The target is a GyrI-like small molecule binding domain-containing protein, or possibly one domain of it. The site spans two helical stretches and the strands and loops beside them, and the binder is a nanobody.

Target sequence: MELPLRRVERTETPVMFVAAKDGSDEIGPAWDHLETLLGSLRKRRFLGVFDDSGIYRCCVQIRAGDHPDQLGLQSGVVPGGQYLSATVRGPQPAAYALLTPTFEQLRRSGDRDDTRPSIEYYRRHDRIDLLMPILELIRHGGPETRHPPAAGVRSRDLRDESVPGAG

Starting nanobody: QVQLVESGGGVVQPGRSLRLSCAASGFISIFAVIGWYRQAPGKQRELVASISKLFDYTNYADSVKGRFTISRDNSKNTMYLQMNSLKPEDTAVYYCAKFEFRRRNGEWYWGQGTQVTVSS

The two are predicted to dock like this:
Amino acid sequence: MELPLRRVERTETPVMFVAAKDGSDEIGPAWDHLETLLGSLRKRRFLGVFDDSGIYRCCVQIRAGDHPDQLGLQSGVVPGGQYLSATVRGPQPAAYALLTPTFEQLRRSGDRDDTRPSIEYYRRHDRIDLLMPILELIRHGGPETRHPPAAGVRSRDLRDESVPGAG
Amino acid sequence: QVQLVESGGGVVQPGRSLRLSCAASGFISIFAVIGWYRQAPGKQRELVASISKLFDYTNYADSVKGRFTISRDNSKNTMYLQMNSLKPEDTAVYYCAKFEFRRRNGEWYWGQGTQVTVSS
């Protein structure tokens, strides 16, 4: 199944998190540990953040008044910049089955920036935004003054379909 | 590692109520979706009711909406299905099920099932 893709620019996102070994049974307990340290899941934004390091970060977005050290949580940032995004819609858990195939679609469809992590953004009960970082677009002037594009030409064609990810 | 154990099934007359329980051992992540499915003889297994932990969102099959209520006891790692105004059409084996999100994939866990029979 192919989903609509869109280019999204994100601002840097401060997070606090529990890290786990990616691809392991540790990820579930790490999410549980995050919940325990937070005390409440209400009005929180959760992100799964991963790259080629073998580390999966179970993240919550920092909001005003959070003190990660006092909660016993690690802190960090999810980098800003350009991402290629797809939105998985529909009821859970059927939607979860779409995450892996959708990241495969994203990887086929753009030039991945392997210096930044990919993101699973759990926005709503029926919406998960998946984001893969992409190399920055080379800005085109006129028809004859452009740099050879990588994925950027294709991304411009998709941009008007974007829905802002901020909550 | 995770086990789901159903209880509370039985034989009842139409219009009566039953309460099913599902005790889960092991871990339930914030992204888990846990719920009840049922299978009548000769039919496909179908969703009855589910609840997502993170969003506290409940979903019901149209055929049970208004009659059945799913709930969780956070302190006991137990899920319940209150089944009111039972009809013969509700006769089925009822399964507790959990979809557990692991990494970027998920995995289904199923209980053994408990029989509910609604007959005059």
């Amino acid at each position: 199944m192919e989903l609509p893709l869109r280019r999204v620019e994100r601002t840097e996102t401060p997070v606090m998190f529990v890290a786990a070994k990616d691809g392991s049974d540790e990820i579930g307990p790490a999410w549980d540990h995050l919940e325990t340290l937070l005390g409440s899941l209400r009005k929180r934004r959760f992100l799964g953040v991963f790259d080629d390091s073998g580390i999966y970060r179970c993240c919550v977005q920092i909001r005003a008044g959070d003190h990660p050290d006092q909660l016993g949580l690690q802190s960090g940032v999810v980098p800003g910049g350009q991402y290629l995004s797809a939105t998985v819609r529909g009821p859970q858990p059927a939607a979860y089955a779409l995450l892996t195939p959708t990241f495969e679609q994203l990887r086929r469809s753009g030039d991945r920036d392997d210096t930044r992590p990919s993101i699973e953004y759990y926005r709503r009960h029926d919406r998960i935004d998946l984001l893969m970082p992409i190399l920055e677009l080379i800005r085109h002037g006129g028809p004859e003054t452009r740099h050879p594009p990588a994925a950027g030409v294709r991304s411009r064609d998709l941009r008007d379909e974007s829905v802002p990810g901020a909550g | 590692q995770v086990q789901l154990v159903e209880s509370g099934g039985g034989v009842v007359q139409p219009g009566r109520s039953l309460r099913l329980s599902c005790a889960a051992s092991g871990f339930i992540s914030i992204f888990a979706v846990i719920g009840w499915y049922r299978q009548a003889p000769g039919k496909q297994r179908e969703l009855v009711a589910s609840i997502s932990k993170l969003f506290d969102y409940t979903n019901y099959a149209d055929s049970v909406k208004g009659r059945f209520t799913i709930s969780r006891d956070n302190s006991k790692n137990t899920m319940y299905l209150q089944m009111n105004s039972l009809k013969p059409e509700d006769t089925a084996v009822y399964y507790c099920a959990k979809f557990e999100f692991r990494r970027r994939n998920g995995e289904w866990y199923w209980g053994q099932g408990t029989q509910v029979t609604v007959s005059s």

Residues are numbered sequentially along each chain, without an antibody numbering scheme. At the start, CDR1 lies against the target's helix around W31, CDR2 reaches its Y122–H125 stretch, and CDR3 spans its D22–D25 loop and the helix around Y96. All structures and effects on binding here are computed, not measured. Each mutant is built on the best design so far and compared with it, and only improvements are carried forward.

If we swap in F99P/R104W, does the binder hold onto the target any differently? Yes, it is predicted to lose much of its hold. In CDR3, F99 rested on the target's P93 and Y96, while R104 formed a salt bridge with target D22. The mutant cannot be placed reliably, so there are no new contacts to interpret, and either substitution could be responsible.

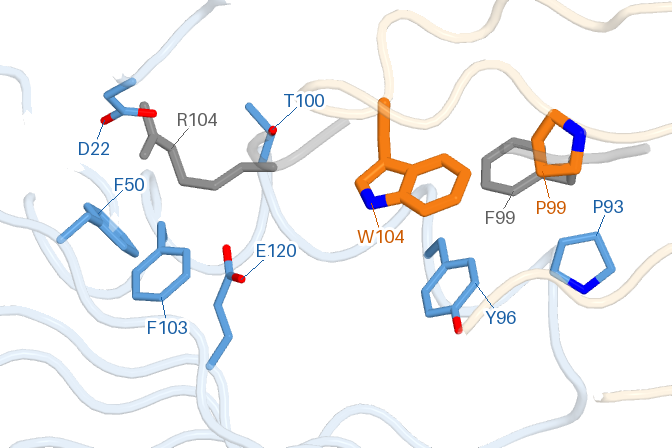
F99P/R104W laid onto the earlier pose near target D22, P93 and Y96, with old side chains gray, new ones orange and target residues blue. Here and below, any dashes link polar atoms that lie close in one sampled model; a bond that most other predictions lack is treated as absent in the text.

Does F31M/R103G/R104G confer improved recognition of the target? Yes, predicted recognition improves, and all three are kept. In CDR1, M31 preserves the packing on target W31, Y96 and Y122 and the backbone hydrogen bond to Y96. The CDR3 glycines only graze the target, and the salt bridges to its D22 and D25 disappear. A less bulky, more flexible loop may fit better, though no substitution is isolated.

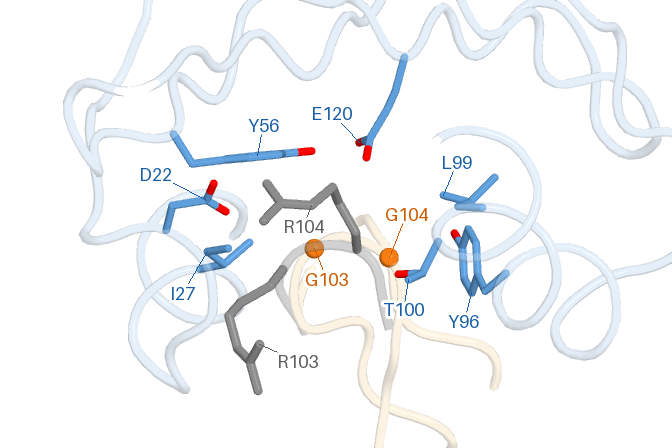
R103G/R104G near target D22, I27, T100 and E120.

Does M31S/S52H/F55T sacrifice binding strength? Yes, a great deal of predicted strength is lost, and no dependable pose emerges. M31 lay against three target aromatics, and F55 in CDR2 covered target Y122 through H125; small polar replacements probably cannot fill those spaces. S52 only brushed target Q92, and the part histidine plays there is unclear.

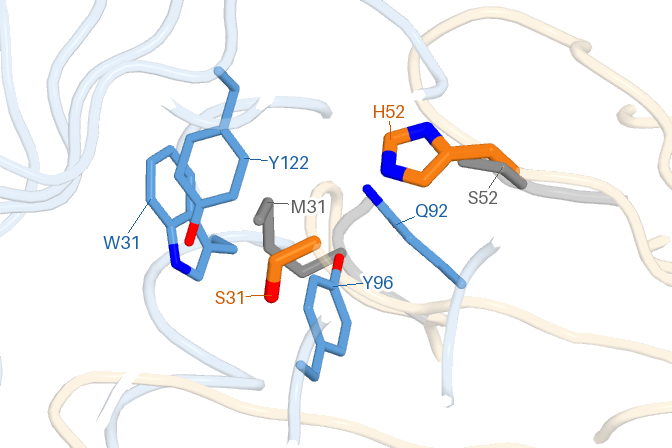
M31S/S52H near target W31, Q92, Y96 and Y122.

After S52L, does the binder bind the target more or less avidly? More avidly, the prediction says, and this becomes the best design so far. Where serine hardly reached target Q92, leucine packs against both Q92 and H125. The larger nonpolar side chain probably fills a gap between CDR2 and these two loop residues.

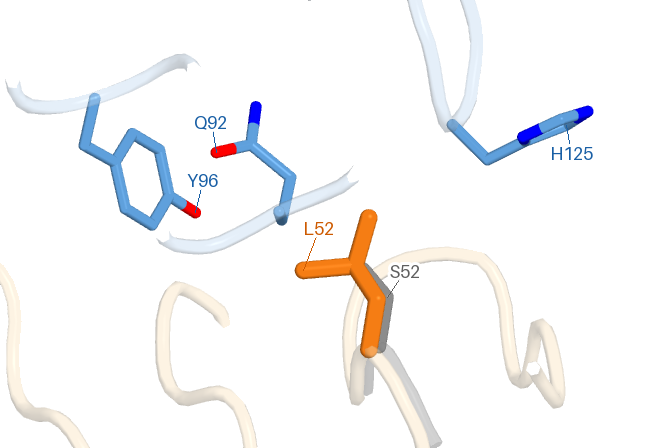
S52L near target Q92, Y96 and H125.

What's the binding verdict on M31I/F55M/R102W? Unfavorable: weaker predicted binding. I31 keeps methionine's contacts, but M55 loses the one phenylalanine made with target R123. In CDR3, W102 lies on target I27 instead of S24 and D25. Losing a flat ring at 55, or a positive charge beside an acidic loop, could contribute.

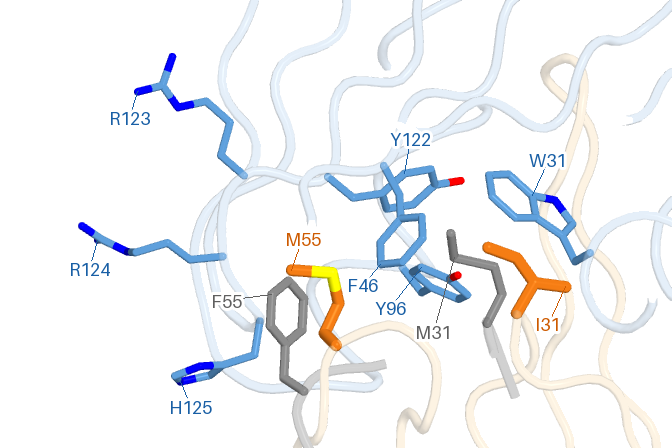
M31I/F55M near target W31, Y96 and Y122 through H125.

If we swap in V33E/R102K/N105S, does the binder's hold change? Yes, its modelled hold is far weaker. K102 forms a salt bridge with target D25, and S105, at a previously unengaged position, skims target Y96. In CDR1, E33 keeps valine's contact with target P93 but loses Q92. Putting a charge into that packed spot is a plausible cost, though it is not tested alone.

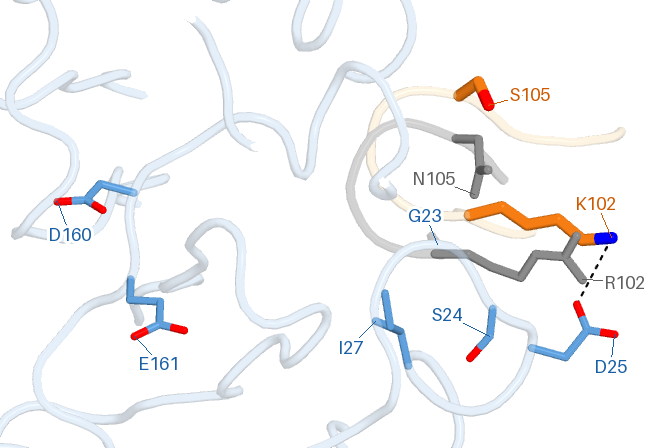
R102K/N105S near target G23, S24 and D25.

Does I30Y/R102L improve recognition? No, predicted recognition worsens sharply. I30 in CDR1 nestled among target W31, E35, L41 and F46, and tyrosine loses F46, perhaps because its ring fits this largely hydrophobic patch poorly. L102 also gives up arginine's contacts with target S24 and D25, merely brushing R156.

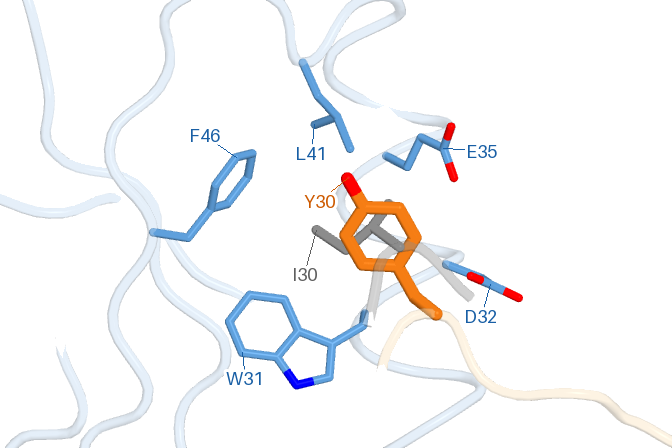
I30Y near target W31, E35, L41 and F46.

Does I28F/I30F/L52N cost binding strength? Yes, the computed cost is large. F30 retains isoleucine's partners and adds a backbone hydrogen bond to target D32, but F28 has no stable contact, and the binder's F27 leaves target G28 and P29. Extra bulk may dislodge this part of CDR1. Meanwhile, N52 surrenders leucine's packing on target Q92 and H125.

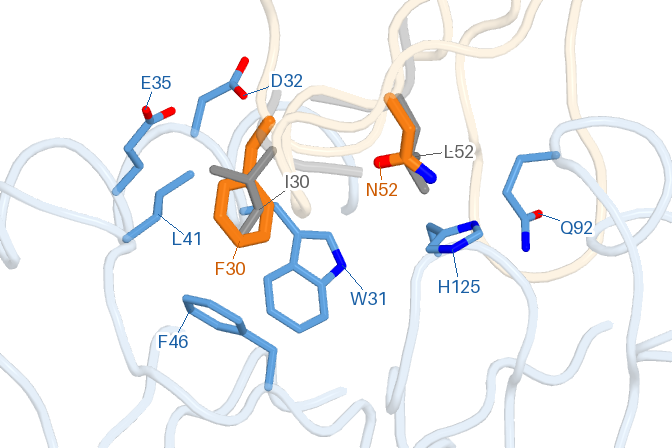
I30F/L52N near target W31, D32, Q92 and H125.

After L52N/F99L/R102L, is binding more or less avid? Far less avid, by prediction. The binder's L99 still meets target P93 and Y96, but N52 and L102 make only glancing contacts. The lost packing on target Q92 and H125, and on S24 and D25, suggests that these two positions bear the cost.

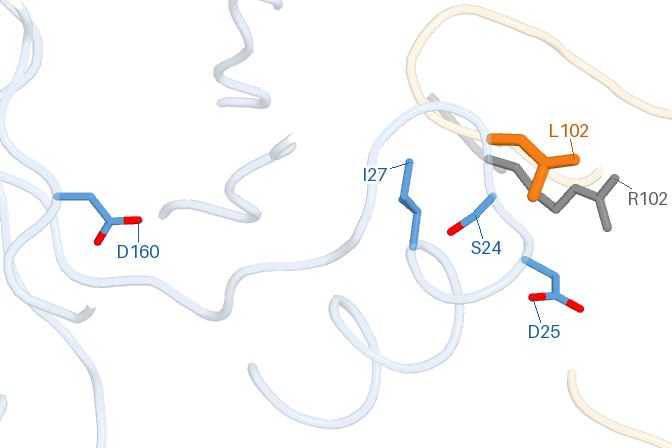
R102L near target S24, D25 and I27.

What's the verdict on I28V/Y57W/R102S? Unfavorable: binding is expected to weaken. Position 28 stays peripheral, and W57 in CDR2 adds a hydrogen bond to the existing contact with target H125. S102, however, only skims the target loop where arginine lay against S24 and D25. Losing that reach and charge may outweigh the new bond.

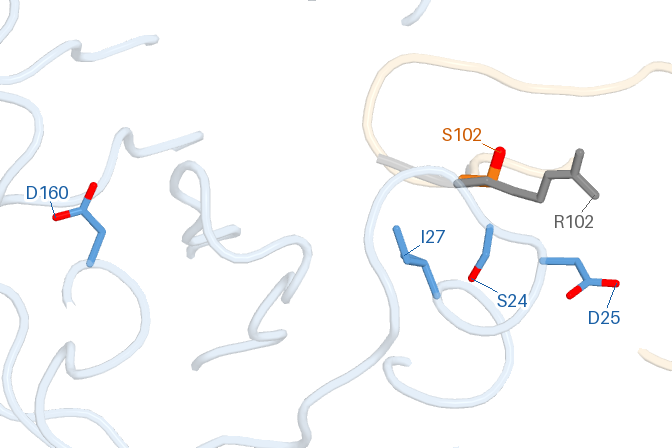
R102S near target S24, D25 and I27.

With N105S/G106S swapped in, does the binder hold on any differently? Yes, its predicted hold drops steeply. Neither CDR3 position had a lasting contact, and both serines now lightly touch target T100. Elsewhere the binder gains contacts with target Q92, Y96 and A97, while its I30, L52 and L54 lose target F46, H125 and Y122, respectively. This mixed exchange does not readily explain so large a drop.

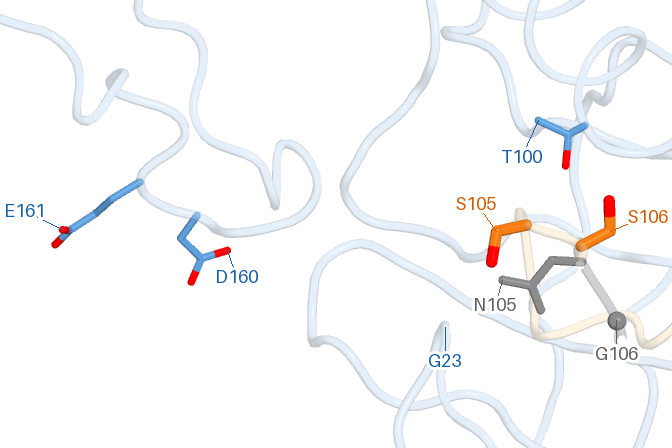
N105S/G106S near target G23 and T100.

Does F27L/F55H/F101T confer better recognition? No, modelled recognition worsens. Each phenylalanine's replacement covers less of the target: L27 loses G28, H55 loses Y122 and R123, and T101 loses L99. The binder's L52 also comes away from target Q92 and H125. New hydrogen bonds, including those to target Y122 and the H125 backbone, apparently do not repay the lost packing.

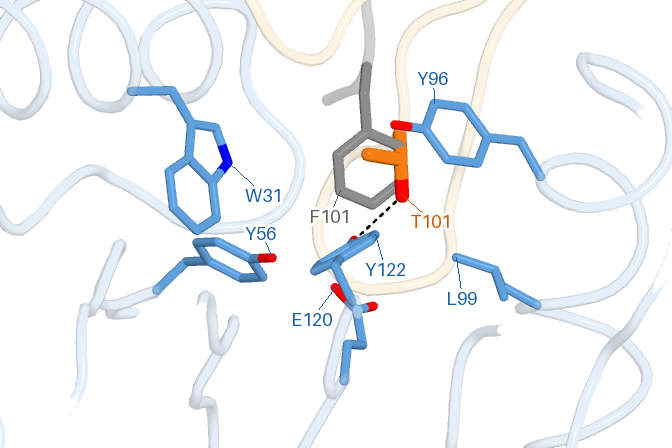
F101T near target Y96, L99 and Y122.

Does M31I by itself sacrifice binding strength? Yes, predicted strength falls greatly. Isoleucine still contacts target W31, Y96 and Y122, but the binder's I30 loses target F46 and its L52 loses target Q92. A side chain branched close to the backbone may fit among these aromatics less easily than flexible methionine. The contacts do not explain why the earlier mutant containing M31I suffers less.

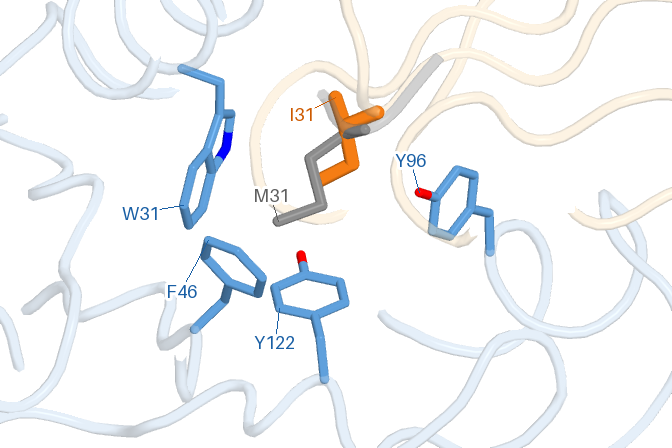
M31I near target W31, F46, Y96 and Y122.

After F99L/F101P/G106S, does the binder bind more or less avidly? More avidly, as computed, and all three are carried forward. The pose shifts: the binder's L99 trades target P93 for A97, and P101 trades target L99 for Y122, both retaining Y96. S106 now packs against target L99 and forms hydrogen bonds with T100 and the Y96 backbone, while CDR1 gains bonds to target G28 and D32. F99L and G106S each appear in earlier losing mutants, so their value probably depends on the reshaped loop.

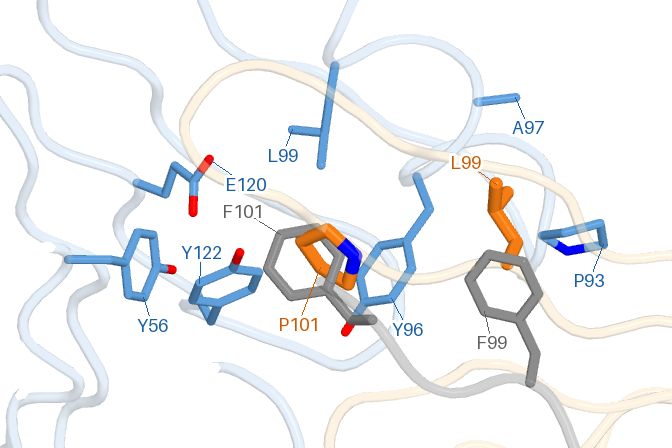
F99L/F101P near target P93, Y96, A97 and Y122.

What's the binding verdict on Y57H? Indifferent: no real change is predicted, so tyrosine stays. Histidine keeps the contact with target H125 but drops the packing on Q92 and the hydrogen bond to its backbone. Those interactions seem to add little from this CDR2 position.

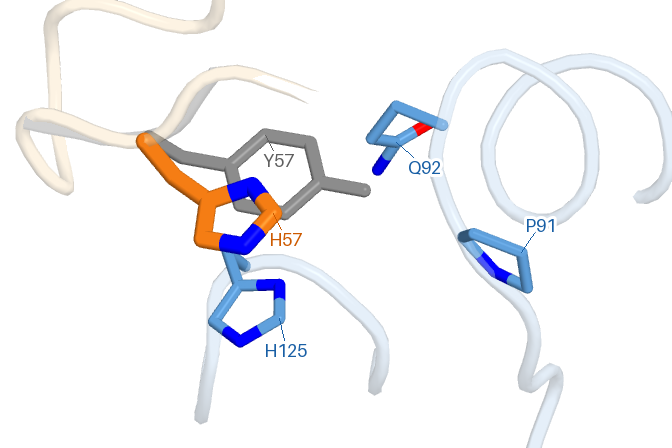
Y57H near target P91, Q92 and H125.

If we swap in Y57R/N105Y, does the hold change? Yes, the binder is predicted to hold on better, making this the best design so far. R57 keeps only target H125, as histidine did. Y105 settles against target T100, which asparagine scarcely reached, and the binder's G103 gains a backbone hydrogen bond to target D22. The new contacts point toward CDR3, but neither substitution is tested alone.

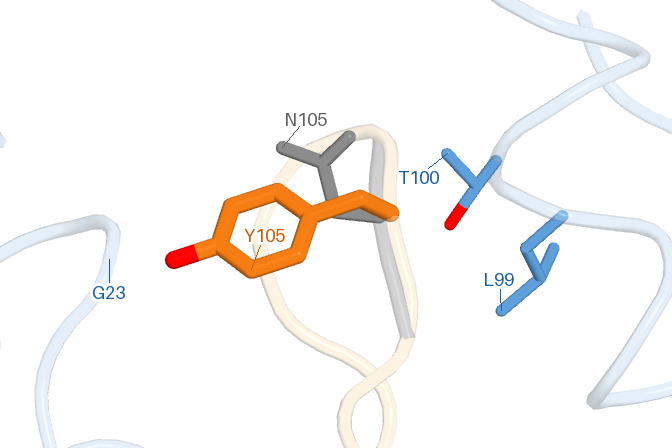
N105Y near target G23, L99 and T100.

Does P101A improve recognition of the target? No; predicted recognition is about the same, and proline stays. Proline's packing on target Y96 and Y122 gives way to light contacts from alanine. In this version of CDR3, the rigid ring appears dispensable.

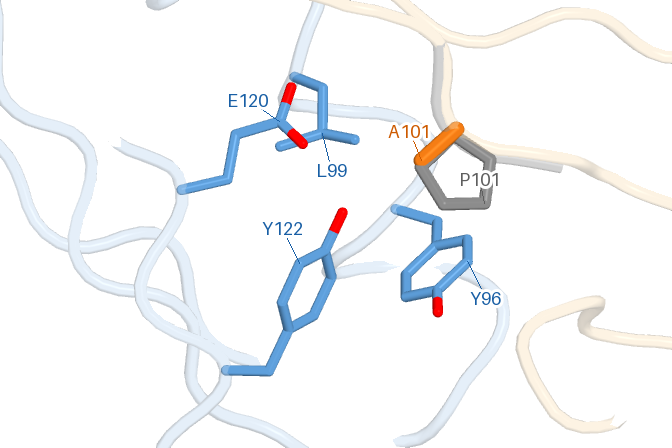
P101A near target Y96, L99 and Y122.

Does G103H give up binding strength? Yes, by a large predicted margin. Histidine packs against target D22 and F50 and replaces glycine's backbone hydrogen bond to D22 with one of its own. However, the binder's L52, R102 and S106 lose target Y96, G23 and L99, respectively. Making room for the side chain may disturb more than it adds.

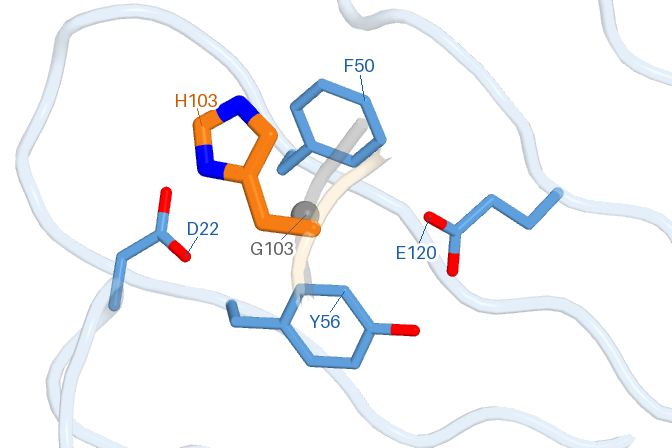
G103H near target D22, F50, Y56 and E120.

The best design overall carries F31M/S52L/Y57R/F99L/F101P/R103G/R104G/N105Y/G106S. It is predicted to bind far better than the starting nanobody, with a confidently modelled interface.

Final sequence: QVQLVESGGGVVQPGRSLRLSCAASGFISIMAVIGWYRQAPGKQRELVASILKLFDRTNYADSVKGRFTISRDNSKNTMYLQMNSLKPEDTAVYYCAKLEPRGGYSEWYWGQGTQVTVSS

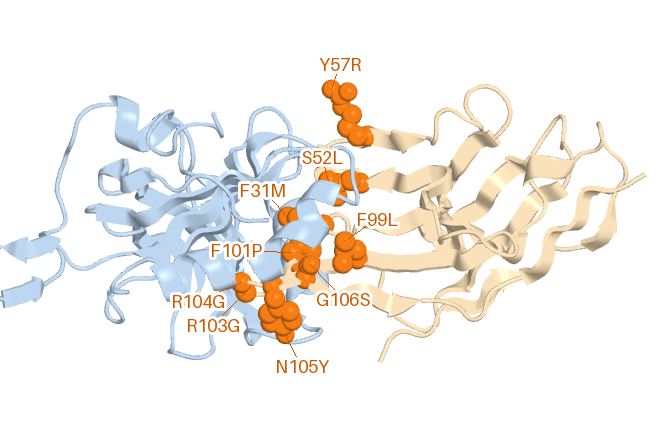
The final complex, with the target pale blue, the binder pale orange and side chains that differ from the start as orange spheres.

What, then, does this target want from a binder? The predictions favor nonpolar packing around its W31, Y96 and Y122, edged by hydrogen bonds. In CDR1, that means methionine rather than isoleucine at 31, with F27, I30 and V33 retained. In CDR2, they favor leucine over serine at 52, against target Q92, and phenylalanine at 55, along target Y122 through H125. Position 57 accepts tyrosine, histidine or arginine beside target H125.

In CDR3, the favored combination has leucine at 99 and a compact proline or alanine at 101 near target Y96, and arginine at 102 beside target D25. Glycines at 103 and 104 bond through their backbones to target D22 and E120, while Y105 and S106 meet the target's helix at T100.

The clearest things to avoid are M31I and G103H, each predicted to be very costly alone. The predictions also lean against aromatics at 30, glutamate at 33 and replacing F55 or R102, although that evidence comes only from combined substitutions. Here an added hydrogen bond or salt bridge often fails to help when packing is lost elsewhere.